# Nanobody substitutions against a BrnT family toxin

Target, a bacterial BrnT family toxin: MPYSYIFSWDSNKAIINERKHKVTFEIASQVFKDPNALTIFDDENSVDEERWITLGRVKPKGLLLVIHTYLEYNAEQSLIRIISARKATKRETNDYQGDLR

Starting nanobody, numbered sequentially along its chain: QVQLVESGGGLVQAGGSLRLSCAASGSTRRLALMGWYRQAPGKQRELVAAIAVGRRTNYADSVKGRFTISRGNAKNTVYLQMNSLSVEDTAVYYCAASRRNLNSGVGSPEWYDYWGQGTQVTVSS

Predicted starting complex, target first:
């Protein structure tokens, strides 16, 4: 069976993030459908829990940067809690395109 | 600097099992992608299995159902459980890792920044 993700988030943070960055967490979750999405460990913000950065393309919004957690829930599922999301900068876009090689 | 150290290789009879271990030293950062490659004499290094954050596992077709990759409790530790071994599995097995992970891709050796020294697995008939 295909591996799947279960998404969650704090509703107040989602509202604040949409107001600030014009990105809903619902749209942000779609970065995980991008086969070319890049994920790295977020050293600076991994204090009480492991946080990750995923850079992925979502139509029509373009390239998004999403900060999230990962938890292995069982053999077929991971839980992803979305913490923040925004459009990628020019530098991050260049990194995405360069890493596809 | 990250250094990967493999262990668990050895000699085993066909039909037997081995468990390989790999641990990273010199880094506190969690590696997004870790995996195993193998190289038999006269052959090119090939992917065996990989495990990534958010993307669970990938296996070569030749090992699916027989081999299982897993992460250990210790940071940046992976295991390869190899069951139903055959002579065709004889090779040097290398642990490999990358700070980054492609959602779909684990294939090319050039994607991996760190490599172990390798551990010999020999399957006798």
């Amino acid at each position: 069976m295909p591996y799947s993700y279960i998404f969650s988030w704090d509703s107040n943070k989602a509202i604040i993030n949409e107001r600030k960055h014009k990105v809903t967490f619902e749209i942000a979750s779609q970065v995980f459908k991008d086969p070319n999405a890049l994920t790295i460990f977020d050293d600076e913000n991994s204090v009480d829990e492991e946080r990750w950065i995923t850079l992925g393309r979502v139509k029509p919004k373009g390239l998004l940067l999403v900060i999230h957690t990962y938890l292995e829930y069982n053999a077929e599922q991971s839980l992803i809690r979305i913490i923040s999301a925004r459009k990628a900068t020019k530098r991050e876009t260049n990194d995405y395109q360069g890493d596809l090689r | 600097q990250v250094q990967l150290v493999e262990s668990g290789g050895g000699l085993v009879q066909a039909g037997g099992s081995l468990r390989l271990s790999c641990a990273a030293s010199g880094s506190t950062r969690r590696l997004a992608l870790m995996g195993w490659y193998r190289q038999a004499p006269g052959k090119q290094r090939e992917l065996v299995a990989a495990i990534a954050v958010g993307r669970r596992t990938n296996y070569a077709d030749s090992v699916k159902g027989r081999f299982t990759i897993s992460r250990g409790n210790a940071k940046n530790t992976v295991y390869l459980q190899m069951n139903s071994l055959s002579v065709e599995d004889t090779a040097v097995y290398y642990c490999a890792a990358s700070r980054r992970n492609l959602n779909s891709g684990v294939g090319s050796p050039e994607w991996y920044d760190y490599w172990g020294q390798g551990t010999q697995v020999t399957v006798s008939s």

All structures and binding outcomes here are computed predictions, with no experiments behind them.

1. Q: Does N101Y/S108R compromise recognition of the target? A: No, predicted recognition improves over the starting design. In CDR3, Y101 keeps the backbone hydrogen bond to target T39 and adds packing against it. R108 grazes target D99 and R101, where serine has no lasting contact. Nearby, binder L102 shifts from target L38 to L100, and binder N103 loses its hydrogen bonds to the backbone of target F32 and D34. The tyrosine ring may supply the gain, but neither substitution is tested alone. This design becomes the baseline.

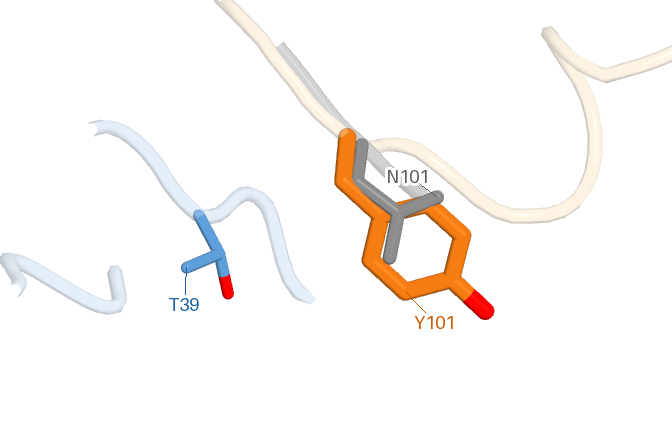
N101Y beside target T39, with the old side chain gray, the new one orange and target residues blue. Only one of the repeated predictions is pictured each time, with dashes for its possible hydrogen bonds; a bond that most other predictions lack is treated as absent in the text.

2. Q: How does A32L/L102G change binding to the target? A: It severely erodes predicted binding. In the baseline, A32 in CDR1 brushes target T39 and W52, while binder L102 rests against target N36 and L100. The variant cannot be placed reliably on the target, so its contacts are unknown. Leucine may crowd position 32, or glycine may leave CDR3 loose and unsupported. The baseline stands.

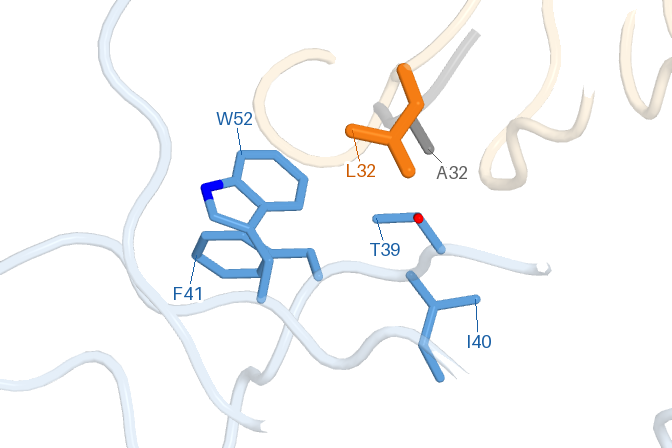
A32L with target T39, I40, F41 and W52.

3. Q: Is R29I/V53Y predicted to strengthen or weaken binding? A: It is predicted to weaken it greatly. In CDR1, I29 still touches target D43 but loses arginine's salt bridge to it and its packing on target F41. In CDR2, Y53 adds target T39 to valine's contacts with W52 and Y70. However, binder G54 loses its hydrogen bond to target S78, and binder Y101 stops packing against target T39, suggesting that the large ring displaces its neighbors. Neither substitution is kept.

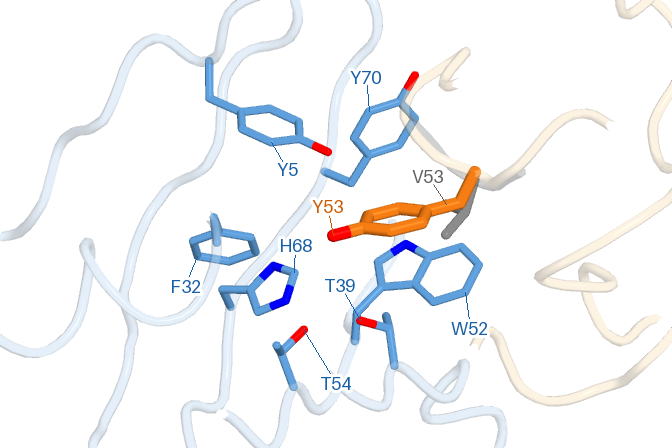
V53Y among target Y5, F32, T39, W52, T54, H68 and Y70.

4. Q: Does V53P/R108D bind the target more tightly than the baseline does? A: No, it is predicted to bind about as tightly. Compact and nonpolar like valine, P53 stays against target W52 and Y70 and also reaches T39. D108 gives up arginine's glancing contacts with target D99 and R101, and binder R29 leaves target F41. These changes appear minor or offsetting, and the baseline stays.

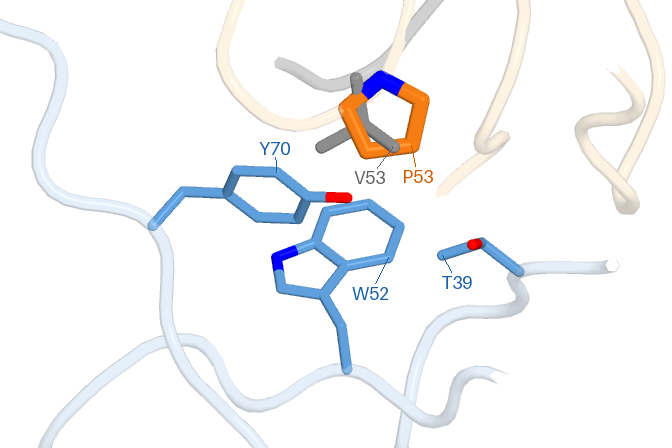
V53P with target T39, W52 and Y70.

5. Q: Does R29L/N103D reduce how well the binder holds onto the target? A: Yes, the predicted hold is sharply reduced. L29 preserves packing on target F41 and D43 but cannot form the salt bridge to D43. D103, like asparagine, only skims target P35, while binder L102 loses contact with target L100. Removing a positive charge and adding a negative one may suit this partly acidic site poorly. Both substitutions are dropped.

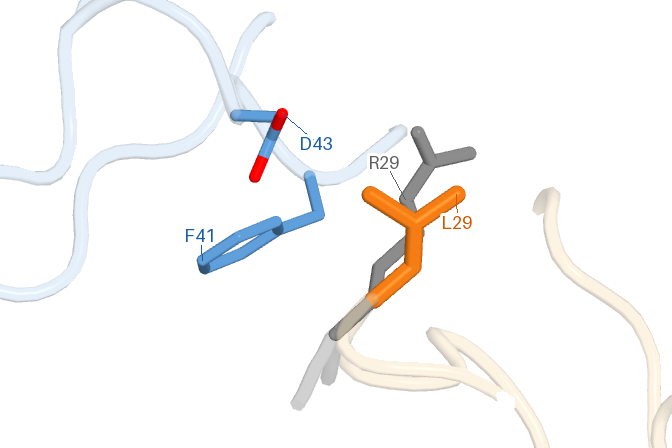
R29L beside target F41 and D43.

6. Q: Does V53L/R99F help or harm binding? A: It harms predicted binding badly. L53 meets target W52 and Y70 as valine does, but binder G54 loses its hydrogen bond to target S78, as it does alongside V53Y. This hints at limited room at position 53. In CDR3, F99 keeps faint contacts with target T39 and I40 but loses arginine's charge and its brush with target F41. Either substitution could be responsible, and neither is kept.

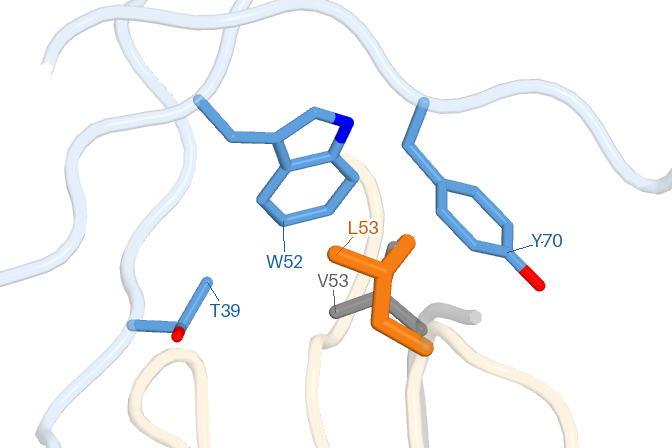
V53L with target T39, W52 and Y70.

7. Q: Does L102R/N103Q compromise recognition of the target? A: No, predicted recognition improves. R102 retains leucine's packing on target N36 and L100, adds L38, and hydrogen-bonds to the backbone of target N36, Y96 and D99. Arginine suits such a site because its long stem packs while its tip donates hydrogen bonds to carbonyl oxygens. Q103 only grazes target P35 and A37, so R102 is the likelier contributor, though it is not tested alone. Both join the baseline.

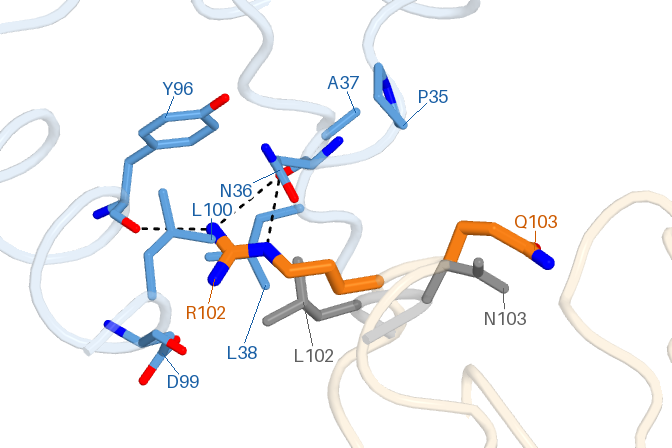
L102R/N103Q with target P35, N36, A37, L38, Y96, D99 and L100.

8. Q: How does R56W/R100V change binding to the target? A: It erodes predicted binding. In CDR2, R56 lies against target Y3, whereas W56 finds no stable partner. In CDR3, V100 keeps the packing on target L38 and I40 but gives up the salt bridge to target D99. Either loss could matter, and new packing of binder Q103 on target P35 apparently does not compensate. The baseline is unchanged.

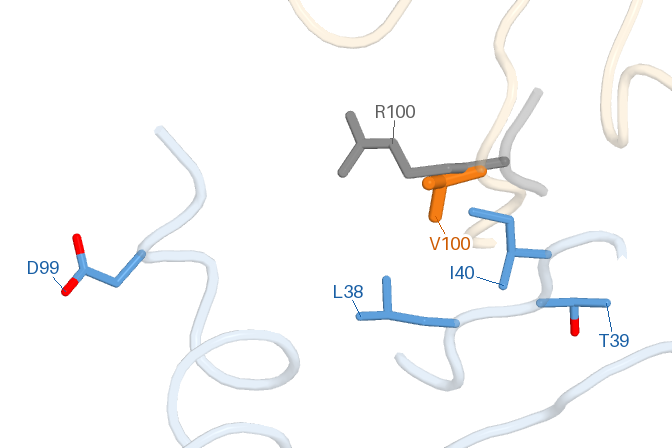
R100V with target L38, T39, I40 and D99.

9. Q: Is R56T/R102I predicted to strengthen or weaken binding? A: It is predicted to weaken it. T56 trades packing on target Y3 for a hydrogen bond to Y5, and binder G54 loses its bond to target Y3. I102 packs against target N36, L38 and D99, but its hydrocarbon side chain cannot reproduce arginine's hydrogen bonds to the target backbone, a plausible source of the decline. Neither substitution carries forward.

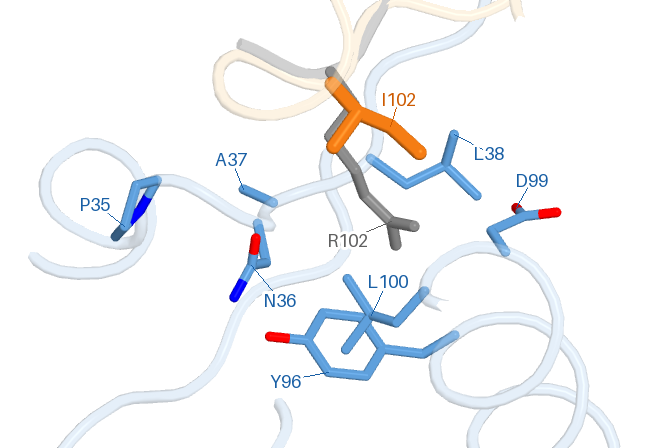
R102I with target P35, N36, A37, L38, Y96, D99 and L100.

10. Q: Does the G54P variant bind more tightly than the baseline does? A: No, modelled binding is about equal. The backbone hydrogen bond at this CDR2 position moves from target Y3 to Y5, and the proline ring settles against target Y5, F32, T39 and Y70. Binder R56 also gains hydrogen bonds to the backbone of target N74 and A75. The added contacts bring no net benefit, perhaps because reshaping the loop has a cost. G54 stays.

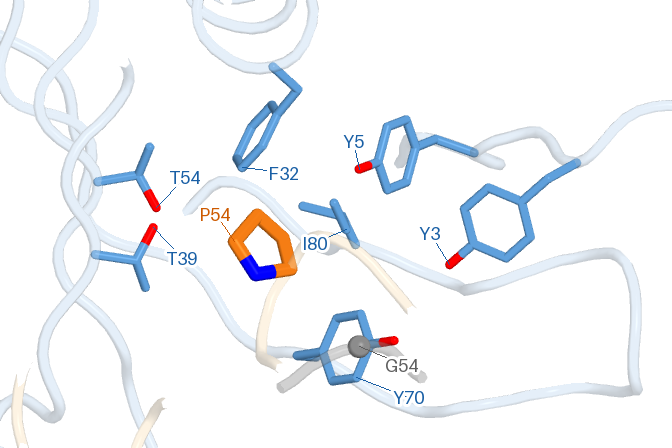
G54P among target Y3, Y5, F32, T39, T54, Y70 and I80.

11. Q: Does R102L/S104N compromise recognition of the target? A: Yes, predicted recognition is severely compromised. L102 packs only against target N36, losing L38, L100 and the hydrogen bonds to the target backbone. Further along CDR3, N104 hydrogen-bonds to target N36 just as serine does. The contacts therefore point to the missing arginine, although the bulkier asparagine may contribute. The baseline keeps R102 and S104.

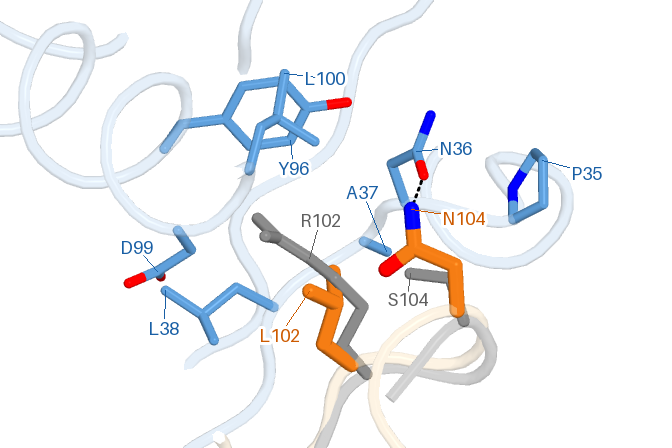
R102L/S104N with target P35, N36, A37, L38, Y96, D99 and L100.

12. Q: How does R30F/V53A change binding to the target? A: It leaves predicted binding roughly as is. In CDR1, F30 stays against target F41 but loses arginine's packing on target E50 and W52 and the salt bridge to E50. The smaller A53 reaches target W52 but no longer Y70. The contacts do not explain why these losses cost so little. The baseline remains in place.

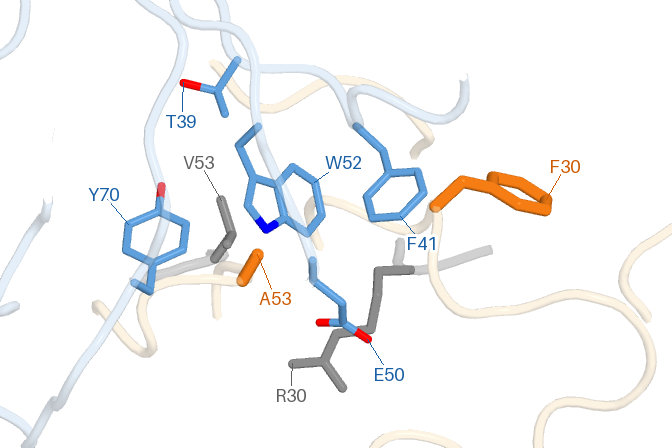
R30F/V53A with target T39, F41, E50, W52 and Y70.

13. Q: Is R56I predicted to strengthen or weaken binding? A: Neither; predicted binding stays about the same. I56 leans on target Y5 where arginine leans on target Y3. One tyrosine contact appears to replace the other, suggesting that binder position 56 does not need a positive charge. The substitution is not adopted.

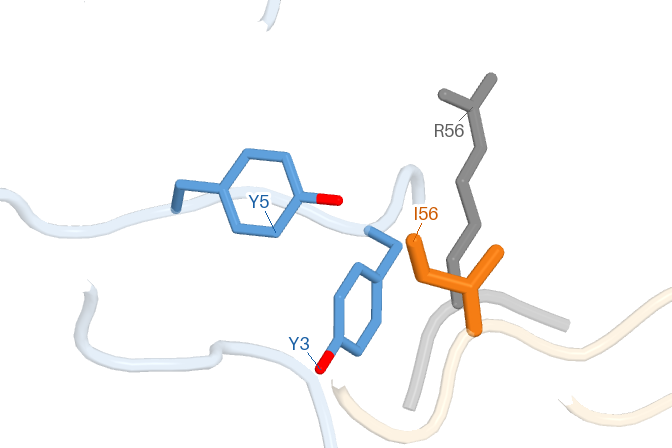
R56I beside target Y3 and Y5.

14. Q: Does the R55G variant bind more tightly than the baseline does? A: Yes, it is predicted to bind more tightly. In CDR2, R55 packs against target E72 and forms a salt bridge with it, whereas G55 only skims target Y3 and E72. Elsewhere, binder A32 gains packing on target W52. The local contacts alone do not explain the gain, but glycine's small size and backbone freedom may let the loops seat better. G55 joins the baseline.

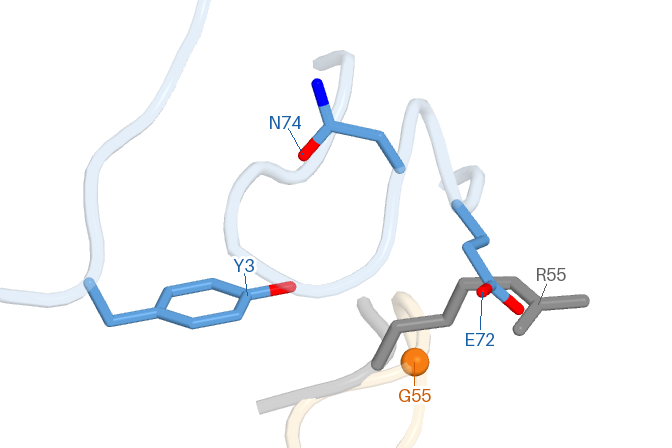
R55G with target Y3, E72 and N74.

15. Q: Does G54I/S104T reduce how well the binder holds onto the target? A: Yes, the predicted hold is reduced. I54 packs against target F32, T39, H68 and Y70, but glycine's backbone hydrogen bonds to target Y3 and S78 disappear, as does the one from binder R56 to target Y3. T104 keeps the hydrogen bond to target N36 and adds packing on P35, so the disturbed CDR2 backbone is the likelier cause. Both substitutions are set aside.

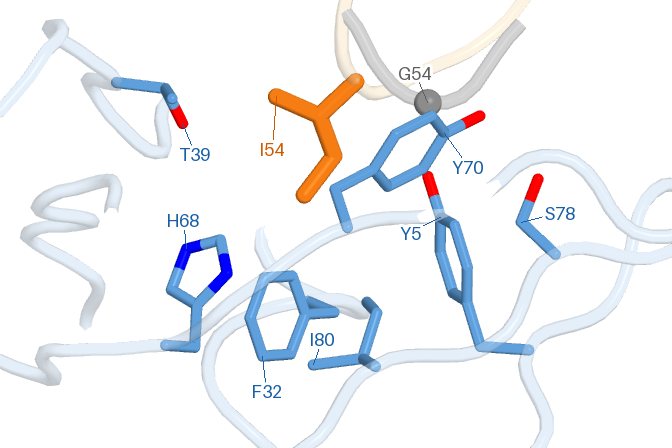
G54I among target Y5, F32, T39, H68, Y70, S78 and I80.

16. Q: Does G54V/R100G help or harm binding? A: It greatly harms predicted binding. V54 packs against target T39, W52, H68 and Y70, but the same CDR2 backbone hydrogen bonds vanish as with isoleucine. G100 loses the salt bridge to target D99 and retains only faint contact around target L38 and I40, while binder R102 slips off target L100. Weakening two loops at once may explain the size of the drop. The baseline stands.

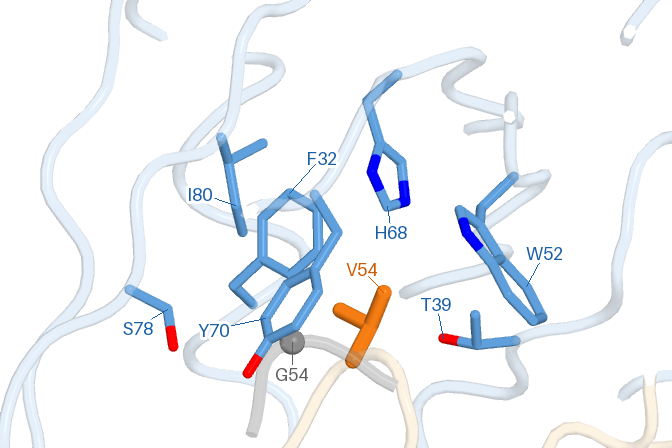
G54V among target F32, T39, W52, H68, Y70, S78 and I80.

17. Q: Does R56I/W111P compromise recognition of the target? A: Yes, predicted recognition suffers heavily. I56 still packs against target Y3 but loses the backbone hydrogen bond to it. In CDR3, P111 makes none of tryptophan's contacts with target L38 and D99. Binder S104 loses its bond to target N36, while binder Y101 and Q103 gain bonds to target Y70 and Y5, respectively. Since R56I alone is neutral on an earlier baseline, proline distorting CDR3 is the likelier cause. Neither is kept.

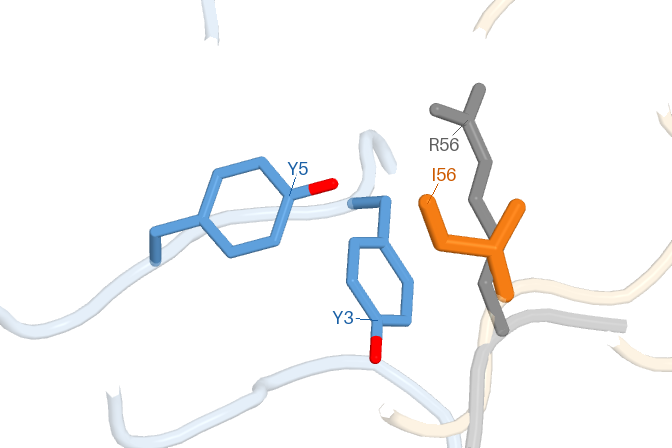
R56I with target Y3 and Y5.

18. Q: How does R100V/W111N change binding to the target? A: It leaves predicted binding about as is. V100 holds target L38 and I40 without the salt bridge to D99, N111 loses tryptophan's contacts, and binder S104 gains a hydrogen bond to the backbone of target P35. Neither the bridge nor the tryptophan seems essential here. This casts suspicion on R56W in design 8 and on proline itself in design 17. The baseline is retained.

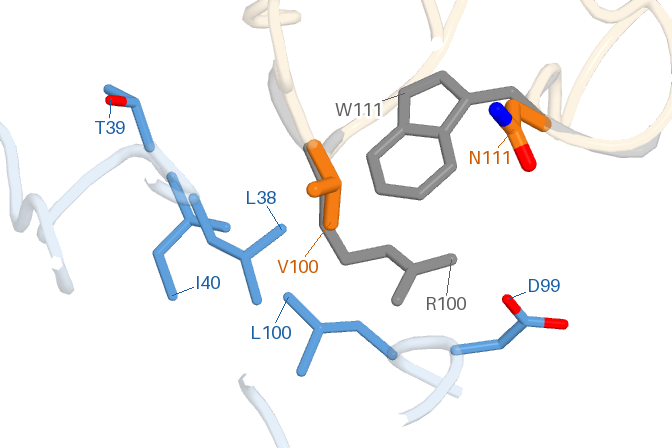
R100V/W111N with target L38, T39, I40, D99 and L100.

19. Q: Is R29K/G55M predicted to strengthen or weaken binding? A: It is predicted to weaken it. K29 keeps the positive charge and the contact with target D43 but loses target F41. M55 adds packing on target Y73 and N74, while binder R56 loses its backbone hydrogen bond to target Y3. A long side chain at position 55 may undo glycine's benefit, though lysine could share the blame. Neither carries forward.

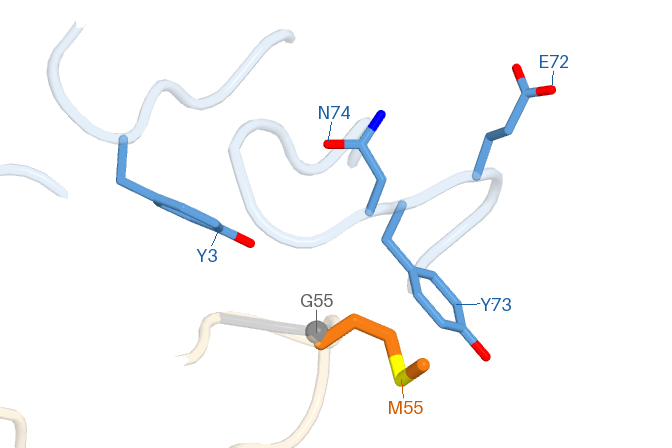
G55M with target Y3, E72, Y73 and N74.

The best overall is design 14, which carries R55G/N101Y/L102R/N103Q/S108R. Its interface is modelled with confidence, and it is predicted to bind far better than the starting nanobody.

Final sequence: QVQLVESGGGLVQAGGSLRLSCAASGSTRRLALMGWYRQAPGKQRELVAAIAVGGRTNYADSVKGRFTISRGNAKNTVYLQMNSLSVEDTAVYYCAASRRYRQSGVGRPEWYDYWGQGTQVTVSS

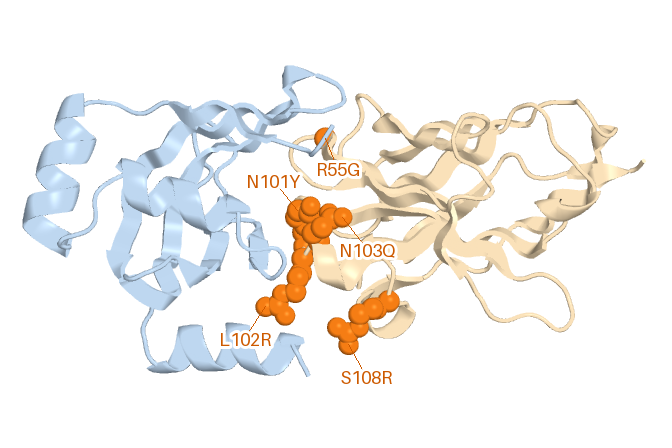
The final complex, with the target pale blue, the binder pale orange and side chains that differ from the start as orange spheres.

Against this target, the predictions favor a CDR3 that lies along target N36 to I40 and reaches the helix bearing Y96, D99 and L100. Arginine is preferred at binder position 102, where it both packs and hydrogen-bonds to the target backbone. Around it, binder Y101 pairs with target T39, binder S104 bonds to target N36, and position 100 appears to need a side chain that covers target L38 and I40.

In CDR2, the predictions favor compact residues: valine, proline or alanine at 53 against target W52, glycine or proline at 54 with a backbone hydrogen bond to the target, and glycine at 55, the only gain traced to a single substitution. In CDR1, they favor keeping R29 against target F41 and D43, while the salt bridges from binder R30 and R100 appear dispensable.

The predictions disfavor designs with larger residues at binder position 53, isoleucine or valine at 54, long side chains at 55, glycine at 100, glycine or a purely hydrophobic residue at 102, or proline at 111. Most of these preferences are inferred from paired substitutions. Overall, preserving hydrogen bonds that involve the backbone seems to serve predicted binding better than adding hydrophobic bulk.